# Replacements in a nanobody against a DinB family protein

The target was a DinB family protein from a candidate division NC10 bacterium, possibly just one domain of it.

Target sequence: MTDPARIQRDMKGTASYLGQVRRQGALRVQAATPALLKRAIAGLGRAALTRRPALGKWSLQEIVCHLADVEVVTGWRYRMILAQSGSPLTAFDQDRWASETNYRRQDPKVALETFAALRRRHLALIRQTPRTAWSRFGIHQERGRVTFRDLVEWEAAHDLNHLAQVTRLRRLLASSRRTRKR

Starting nanobody, numbered sequentially along the chain: QVQLVESGGGSVQAGGSLRLSCAASGSTDEILALGWFRQAPGKEREGVAALFRKTGYTYYADSVKGRFTVSLDNAKNTVYLQMNSLKPEDTALYYCAADGLGFSGRISSQNYDYWGQGTQVTVSA

Predicted starting complex, target first:
């Protein structure tokens, strides 16, 4: 059971991920993410990759699958916004996607390859997009008006959030290995 | 950059009502969604309700649908949780949270950046 005051301390005291993205650069964050994920899962067996840190929390494998699926969705949204400003952007239930498509049984290496390949295409798309197009937008059911700029920045913030989650899991896995071997 | 302060918790008998408030202050322009979460002793924290600021779109956990209502006073940056027909199972520490991320809405805690200290709700049989 996690102490509420400790949870609050762990979540307070840092700038929002969006604030961090604006300081670091959205493209820099997005470009770094595939290599960081590859490093995080390198050399891990199935037991480590599928270990959930607590009930209702995702394993490393589930996080990588999630990032791959979000990259599919976001890539579609980039194209809809650029091709038809004002397009609807359908919301989705990430927890239902994870459970109903069985992220726990998917191949995390294939998911990572999918994520990396799509991210490479999307970075090229973003870099070649004229600045005048960055104000084009879609209409998100939950979030309202979302510009191309918003989407690029929010995707990078999403990366940082999940990379922080990955870092916490790596520490947990490292602690378990040390205990087991000692 | 964002502070969240919950209030309105307390003790009631089953069937009673409580209204929780959460005041958001600081850099609130970046907040996309406000949500309520709860954690009962010995259990995982779970999402209860969420509201998206710009659209008013709401989500509820199945266990509270029809009994709880989330609302927002946008001018005051204050979100409310009206809890009716309370049950002993609703006993928990209730947290307000704010989402500054992404596009997956709903009541998943994985996308919420800012958290309050919590307010206790106790429902006696």
């Amino acid at each position: 059971m996690t102490d509420p005051a400790r949870i609050q301390r762990d979540m307070k005291g840092t700038a929002s991920y969006l604030g961090q993205v604006r300081r670091q650069g959205a493209l820099r964050v997005q470009a770094a993410t595939p290599a960081l994920l590859k490093r995080a899962i390198a050399g891990l067996g199935r037991a480590a990759l599928t270990r959930r840190p607590a009930l209702g929390k995702w394993s490393l494998q589930e996080i990588v699958c999630h990032l791959a699926d979000v990259e599919v969705v976001t890539g579609w949204r980039y194209r809809m916004i650029l091709a038809q400003s004002g397009s609807p952007l359908t919301a989705f239930d990430q927890d239902r996607w994870a459970s109903e498509t069985n992220y726990r049984r998917q191949d995390p290496k294939v998911a990572l390859e999918t994520f990396a390949a799509l991210r490479r295409r999307h970075l090229a798309l973003i870099r070649q997009t004229p600045r005048t197009a960055w104000s084009r937008f879609g209409i998100h059911q939950e979030r309202g008006r979302v510009t191309f700029r918003d989407l690029v920045e929010w995707e990078a913030a999403h990366d940082l959030n999940h990379l922080a989650q990955v870092t916490r899991l790596r520490r947990l896995l490292a602690s378990s290995r040390r205990t087991r071997k000692r | 950059q964002v502070q969240l302060v919950e209030s309105g918790g307390g003790s009631v008998q089953a069937g009673g009502s409580l209204r929780l408030s959460c005041a958001a202050s600081g850099s609130t322009d970046e907040i996309l969604a406000l949500g309520w979460f709860r954690q009962a002793p010995g259990k995982e924290r779970e999402g209860v309700a969420a509201l998206f600021r710009k659209t008013g779109y709401t989500y509820y956990a199945d266990s509270v649908k029809g009994r709880f209502t989330v609302s927002l006073d946008n001018a005051k940056n204050t979100v409310y949780l009206q809890m009716n027909s309370l049950k002993p199972e609703d006993t928990a520490l209730y947290y307000c949270a704010a989402d500054g991320l992404g596009f997956s809405g709903r009541i998943s805690s994985q996308n919420y950046d800012y958290w309050g200290q919590g307010t206790q709700v106790t429902v006696s049989a």

Every structure and binding outcome here is a computed prediction, with no measurement behind it.

## Step 1: L101M+D113Q

In the binder's CDR3, L101 packed against target A157, while D113 only grazed target M11 and Y17. With both replaced, predicted affinity was higher, and this design became the parent.

M101 reached along the target helix from A157 to H158 and N161, as suits a longer, flexible side chain. Q113 packed on target S16 and Y17 and hydrogen-bonded to the A15 and Y17 backbone. Either could have outweighed the salt bridges lost elsewhere.

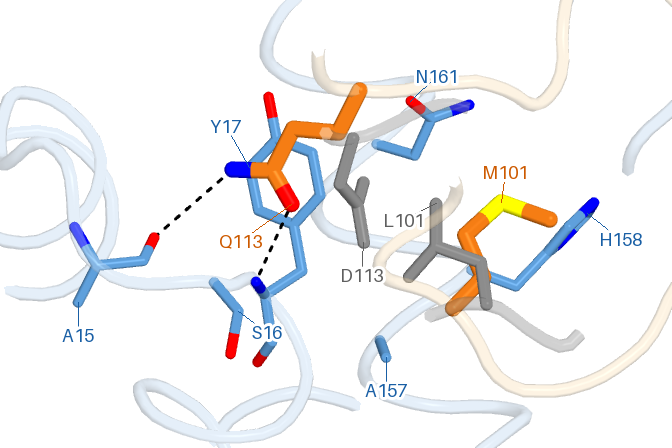
L101M+D113Q with target A15, S16, Y17, A157, H158 and N161, showing old side chains in gray, new ones in orange and the target in blue. Here and below, any dashes link polar atoms that lie close in one sampled model; only those that persist from model to model count as bonds in the text.

## Step 2: E30D+D99Y+I107V

Binder E30, in CDR1, hydrogen-bonded to and packed on target S16. In CDR3, D99 formed a salt bridge with target R143, and I107 brushed D95. The variant was a poorer predicted binder, so the parent stayed.

D30 kept only its hydrogen bond, and V107 had no lasting contact. Y99 still hydrogen-bonded to R143, but without charge pairing, one plausible cost among the three.

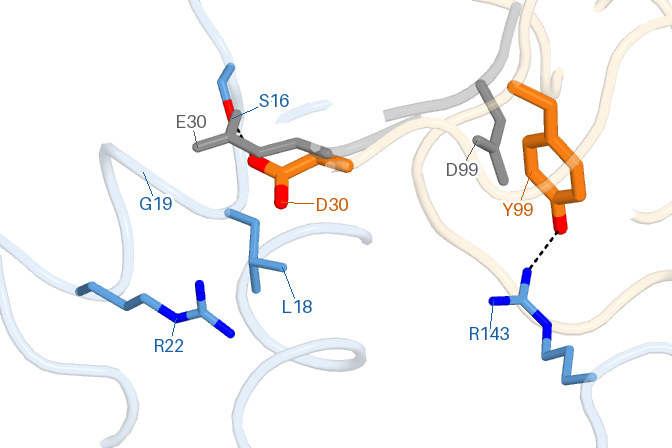
E30D+D99Y beside target S16, L18, G19, R22 and R143.

## Step 3: G105R

CDR3 residue G105 lay in faint contact with target A91, F92 and E142. Arginine there was less likely to bind, by the model, and was dropped.

R105 gained a salt bridge with E142, a hydrogen bond to Q141 and packing on A91. However, binder D99 lost its salt bridge to target R143, and binder G100 its backbone bond to L18. Making room for a side chain may have disturbed the rest of the loop.

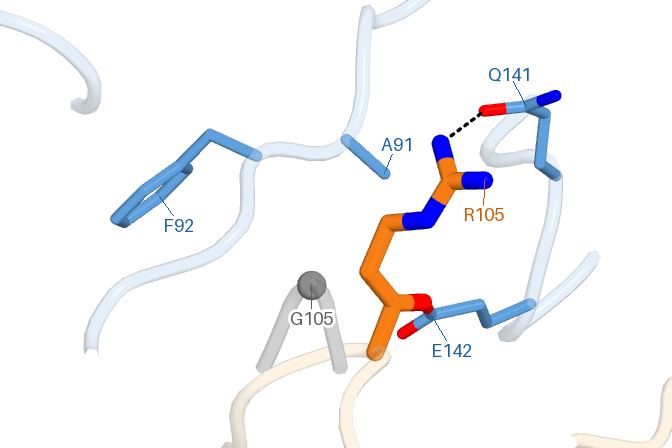
G105R with target A91, F92, Q141 and E142.

## Step 4: R53K

Binder R53, in CDR2, had no persistent contact with the target. Predicted affinity was essentially unchanged, and the parent was retained. K53 made no such contact either, as expected of a swap that conserved charge away from the interface.

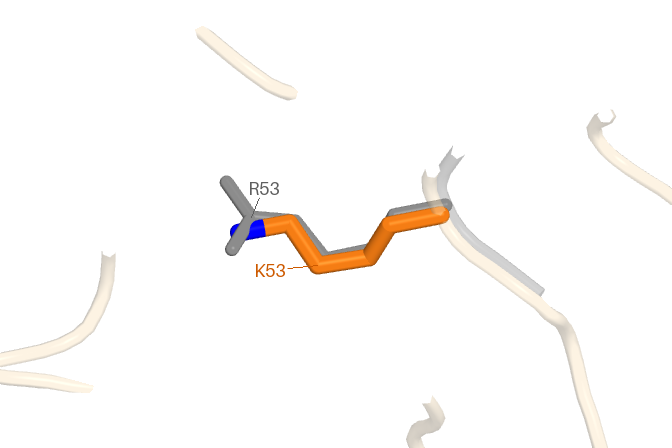
R53K, with no target residue near enough to draw.

## Step 5: T55D+Y57N+S108Y

In CDR2, T55 bonded to the backbone of target E142 and packed on E142 and R143, while Y57 lay against Q141 and E142. CDR3 residue S108 hydrogen-bonded to target Q94 and D95. Predicted affinity was lower, and the replacements were discarded.

D55 bonded to the target's R145 backbone instead, N57 contacted E142 but not Q141, and Y108 covered D93 to D95, bonding to D93. Thinner CDR2 packing, or an acid placed near E142, may have contributed.

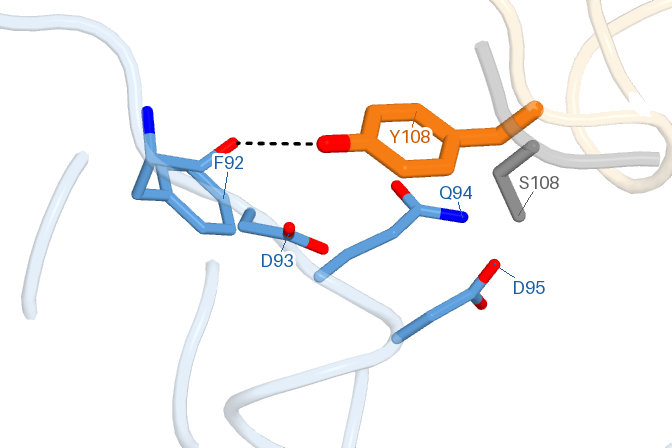
S108Y against target F92, D93, Q94 and D95.

## Step 6: Y57D+S104R

Binder Y57 packed on target Q141 and E142, and S104 in CDR3 skimmed Q94, H140, E142 and R143. This pair was far less likely to bind, by the model, and was set aside.

No reliable pose emerged, so contacts could not explain the result. Repulsion between aspartate and E142, or crowding by the arginine, remained conjecture.

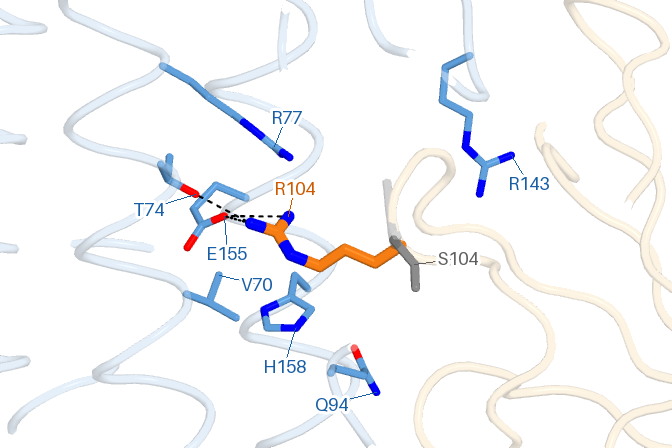
S104R among target V70, T74, R77, Q94, R143, E155 and H158.

## Step 7: L32I+G102D+I107E

CDR1 residue L32 rested on target W154. In CDR3, the G102 backbone bonded to target R143, and I107 lightly touched D95. The result was a much poorer predicted binder, leaving the parent in place.

I32 still packed on W154, D102 met Q94 and H158, and E107 found no stable partner. The binder's D99 salt bridge and G100 backbone bond disappeared. Position 102 may have needed glycine's compactness, though it was not changed alone.

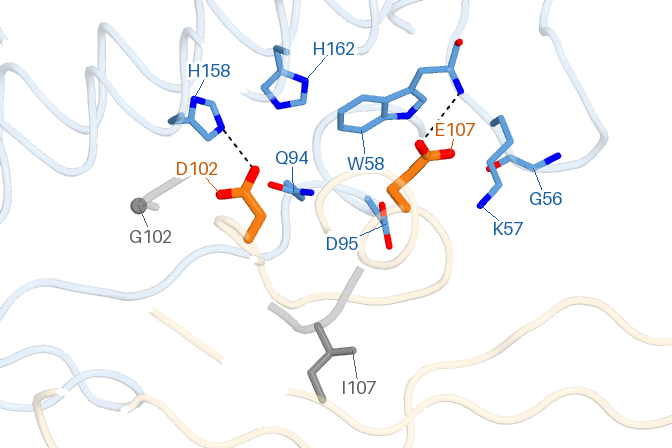
G102D+I107E near target G56, K57, W58, Q94, D95, H158 and H162, with the old binder overlaid on the new pose.

## Step 8: L32F+G100L+Q113D

Binder L32 packed on target W154, G100 in CDR3 shared a backbone hydrogen bond with L18, and Q113 engaged A15 to Y17. The combination was more likely to bind, by the model, and became the parent.

The pose shifted. F32 packed on target E142 and R143, L100 bonded backbone to backbone with T14, and the restored D113 only grazed K12. Binder K54 and T55 gained bonds to the target backbone at R143 and Q141, and framework E44 paired with target R52. The benefit probably came from this new fit as a whole.

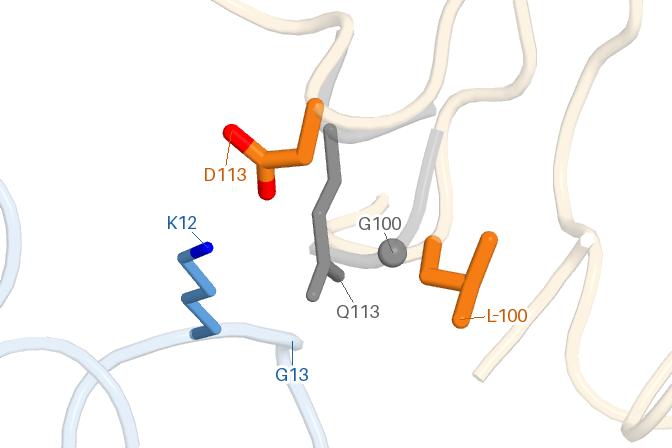
Q113D+G100L near target K12 and G13, with the old binder overlaid on the new pose.

## Step 9: F32P

The ring of binder F32 lay against target E142 and R143. Proline lowered predicted affinity, so phenylalanine stayed.

P32 scarcely reached R143, the pose moved, and the new E44 and K54 interactions were lost. The ring seemingly helped hold this pose, although proline could also have distorted CDR1.

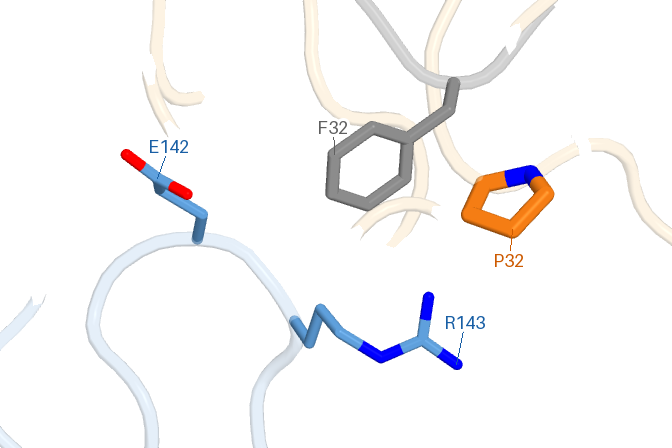
F32P beside target E142 and R143.

## Step 10: S109R

CDR3 residue S109 made only glancing contact with target G56, K57 and D95. The variant was about as good a predicted binder as the parent, which was kept.

R109 bonded to D95 through its backbone but formed no salt bridge, so the added charge apparently went unused.

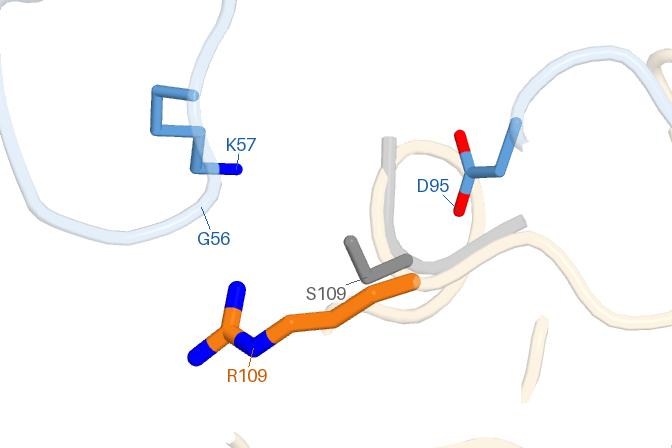
S109R with target G56, K57 and D95.

## Step 11: G105V+R106L

Binder G105 sat loosely by target F92 to Q94 and E142. Its CDR3 neighbor R106 packed on target A91 to D93, hydrogen-bonded to Q141 and the A91 backbone, and held E142 by both a salt bridge and a backbone bond. Predicted affinity fell sharply, and neither replacement was kept.

V105 packed on A91 and F92. L106 preserved the packing and backbone bond but lost arginine's polar side-chain interactions. That loss, filling the glycine position, or both could have been responsible.

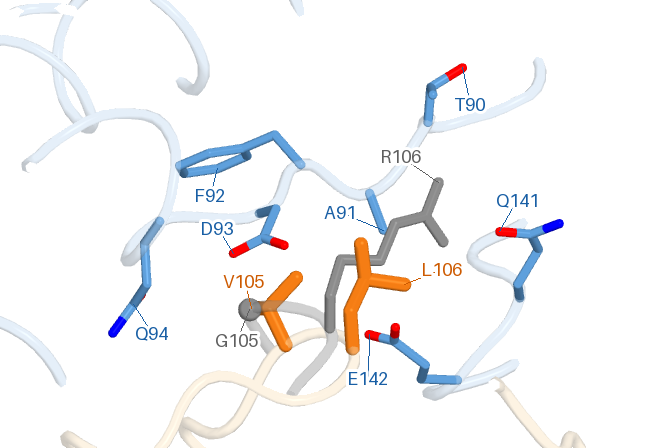
G105V+R106L with target T90 to Q94, Q141 and E142.

## Step 12: R106Y+N111Q

Binder R106 linked target A91 to D93 with Q141 and E142, while N111, also in CDR3, hydrogen-bonded to Q94. This variant was less likely to bind, by the model, and the parent stood.

Y106 retained the packing without the salt bridge. Q111, one carbon longer, lost the Q94 bond, and binder M101 lost its bonds to target T14. Forfeiting these polar contacts probably mattered.

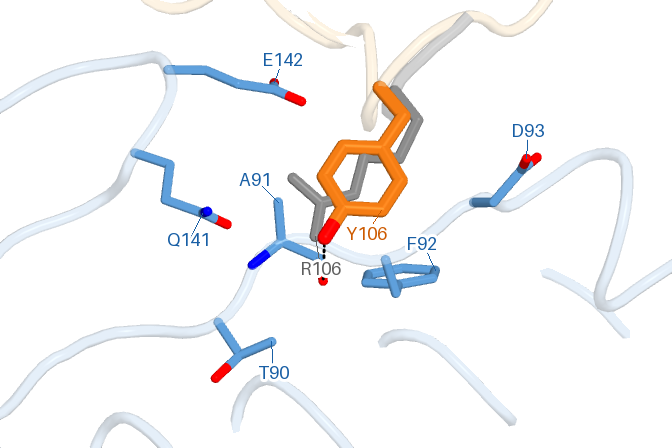
R106Y with target T90 to D93, Q141 and E142.

## Step 13: S104N+R106Y+N111G

Binder S104 lightly touched target Q94, H140 and E142, R106 paired with E142, and N111 bonded to Q94. The three replacements gave a poorer predicted binder and were not carried forward.

N104 gained a hydrogen bond to Q94, G111 lost contact, and Y106 again packed without a salt bridge. The new bond apparently could not make up for the losses.

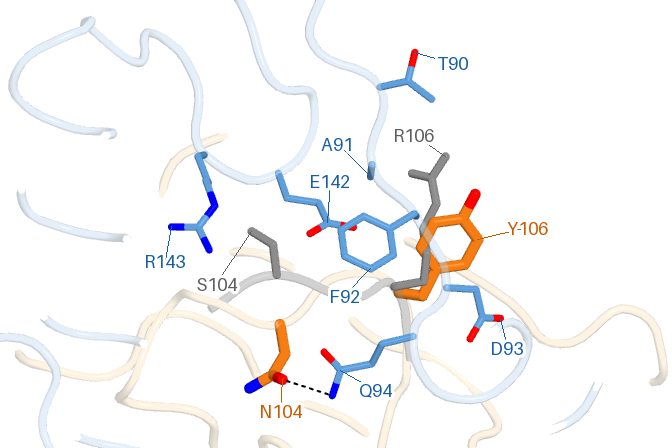
S104N+R106Y near target T90 to Q94, E142 and R143.

## Step 14: F103Q+R106L

CDR3 residue F103 nestled among target Y17, W154, A157, H158 and N161, while R106 spanned A91 to D93, Q141 and E142. Predicted affinity was far lower, and the parent remained.

The model settled on no dependable pose, leaving no contacts to interpret. Removing an aromatic anchor and a charged one together was a plausible cause.

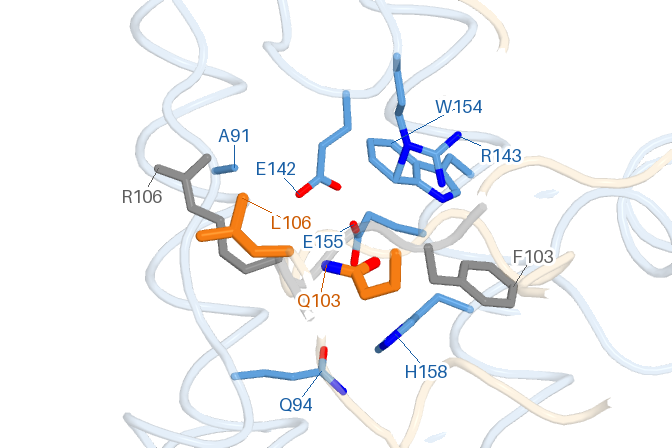
F103Q+R106L with target A91, Q94, E142, R143, W154, E155 and H158.

## Step 15: G102V+S104K

Binder G102 bonded through its backbone to target T14, and S104 brushed Q94, H140 and E142. The design was much less likely to bind, by the model, and was abandoned.

In a shifted pose, V102 packed on target W154 and bonded to R143. K104 reached V70, F92 and Q94 and paired with E155, but came close to the like-charged R77. Binder F32, K54 and T55 all lost contacts, suggesting that the added bulk displaced the nanobody.

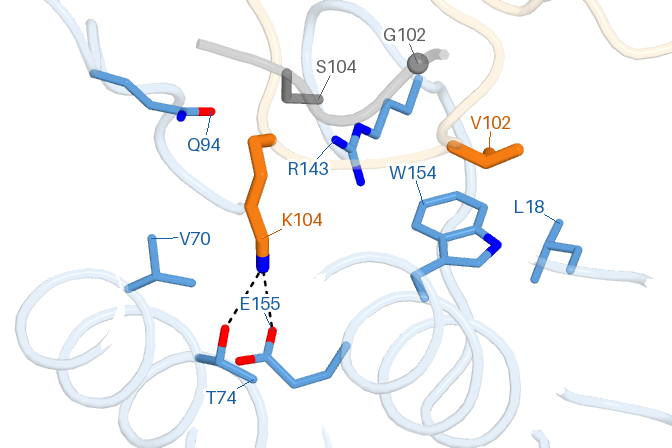
G102V+S104K among target L18, V70, T74, Q94, R143, W154 and E155.

## Step 16: S109Y

Binder S109 sat at the fringe of target G56, K57 and D95. Tyrosine made a better predicted binder, which became the parent.

Y109 packed on G56 and K57 and bonded to D95 through its backbone. Arginine had made that bond without benefit, so the ring's packing was the likelier cause. It came despite the loss of hydrogen bonds from binder Y59 to target D93 and from R106 to Q141.

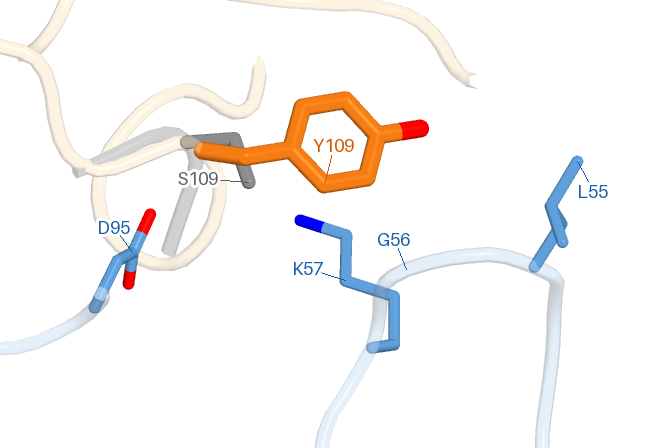
S109Y against target L55, G56, K57 and D95.

## The resulting design

The best design came from step 16 and carried L32F+G100L+L101M+S109Y, with position 113 back at aspartate. Its predicted affinity was far higher than that of the start, and its interface was modelled with moderate confidence.

Final sequence: QVQLVESGGGSVQAGGSLRLSCAASGSTDEIFALGWFRQAPGKEREGVAALFRKTGYTYYADSVKGRFTVSLDNAKNTVYLQMNSLKPEDTALYYCAADLMGFSGRISYQNYDYWGQGTQVTVSA

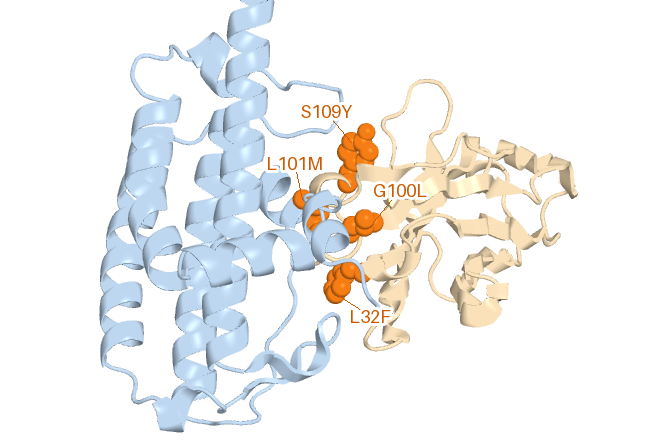
The whole final complex, with the target in pale blue, the binder in pale orange and side chains differing from the start as orange spheres.

## What this target wants

The predictions favored aromatic packing on three target patches: binder F32, F52 and Y57 around Q141 to R143, F103 with the flexible M101 along the A157 to N161 helix, and Y109 on G56 and K57. Single replacements supported the rings at 32 and 109 most directly.

They also favored arginine at binder 106, between target A91 to D93 and E142, although it was only ever replaced alongside other residues. Small polar side chains suited the hydrogen-bonding positions: T55 at the target's Q141 and E142 backbone, and S108 and N111 at Q94. Binder Q110 added backbone bonds to target G56 and W58.

The main things to avoid were enlarging binder G102, S104 or G105 and stripping the rings from 32, 57 or 103. Every variant that did so was a poorer predicted binder, though most carried other replacements too. Even a new salt bridge did not pay when contacts elsewhere were lost.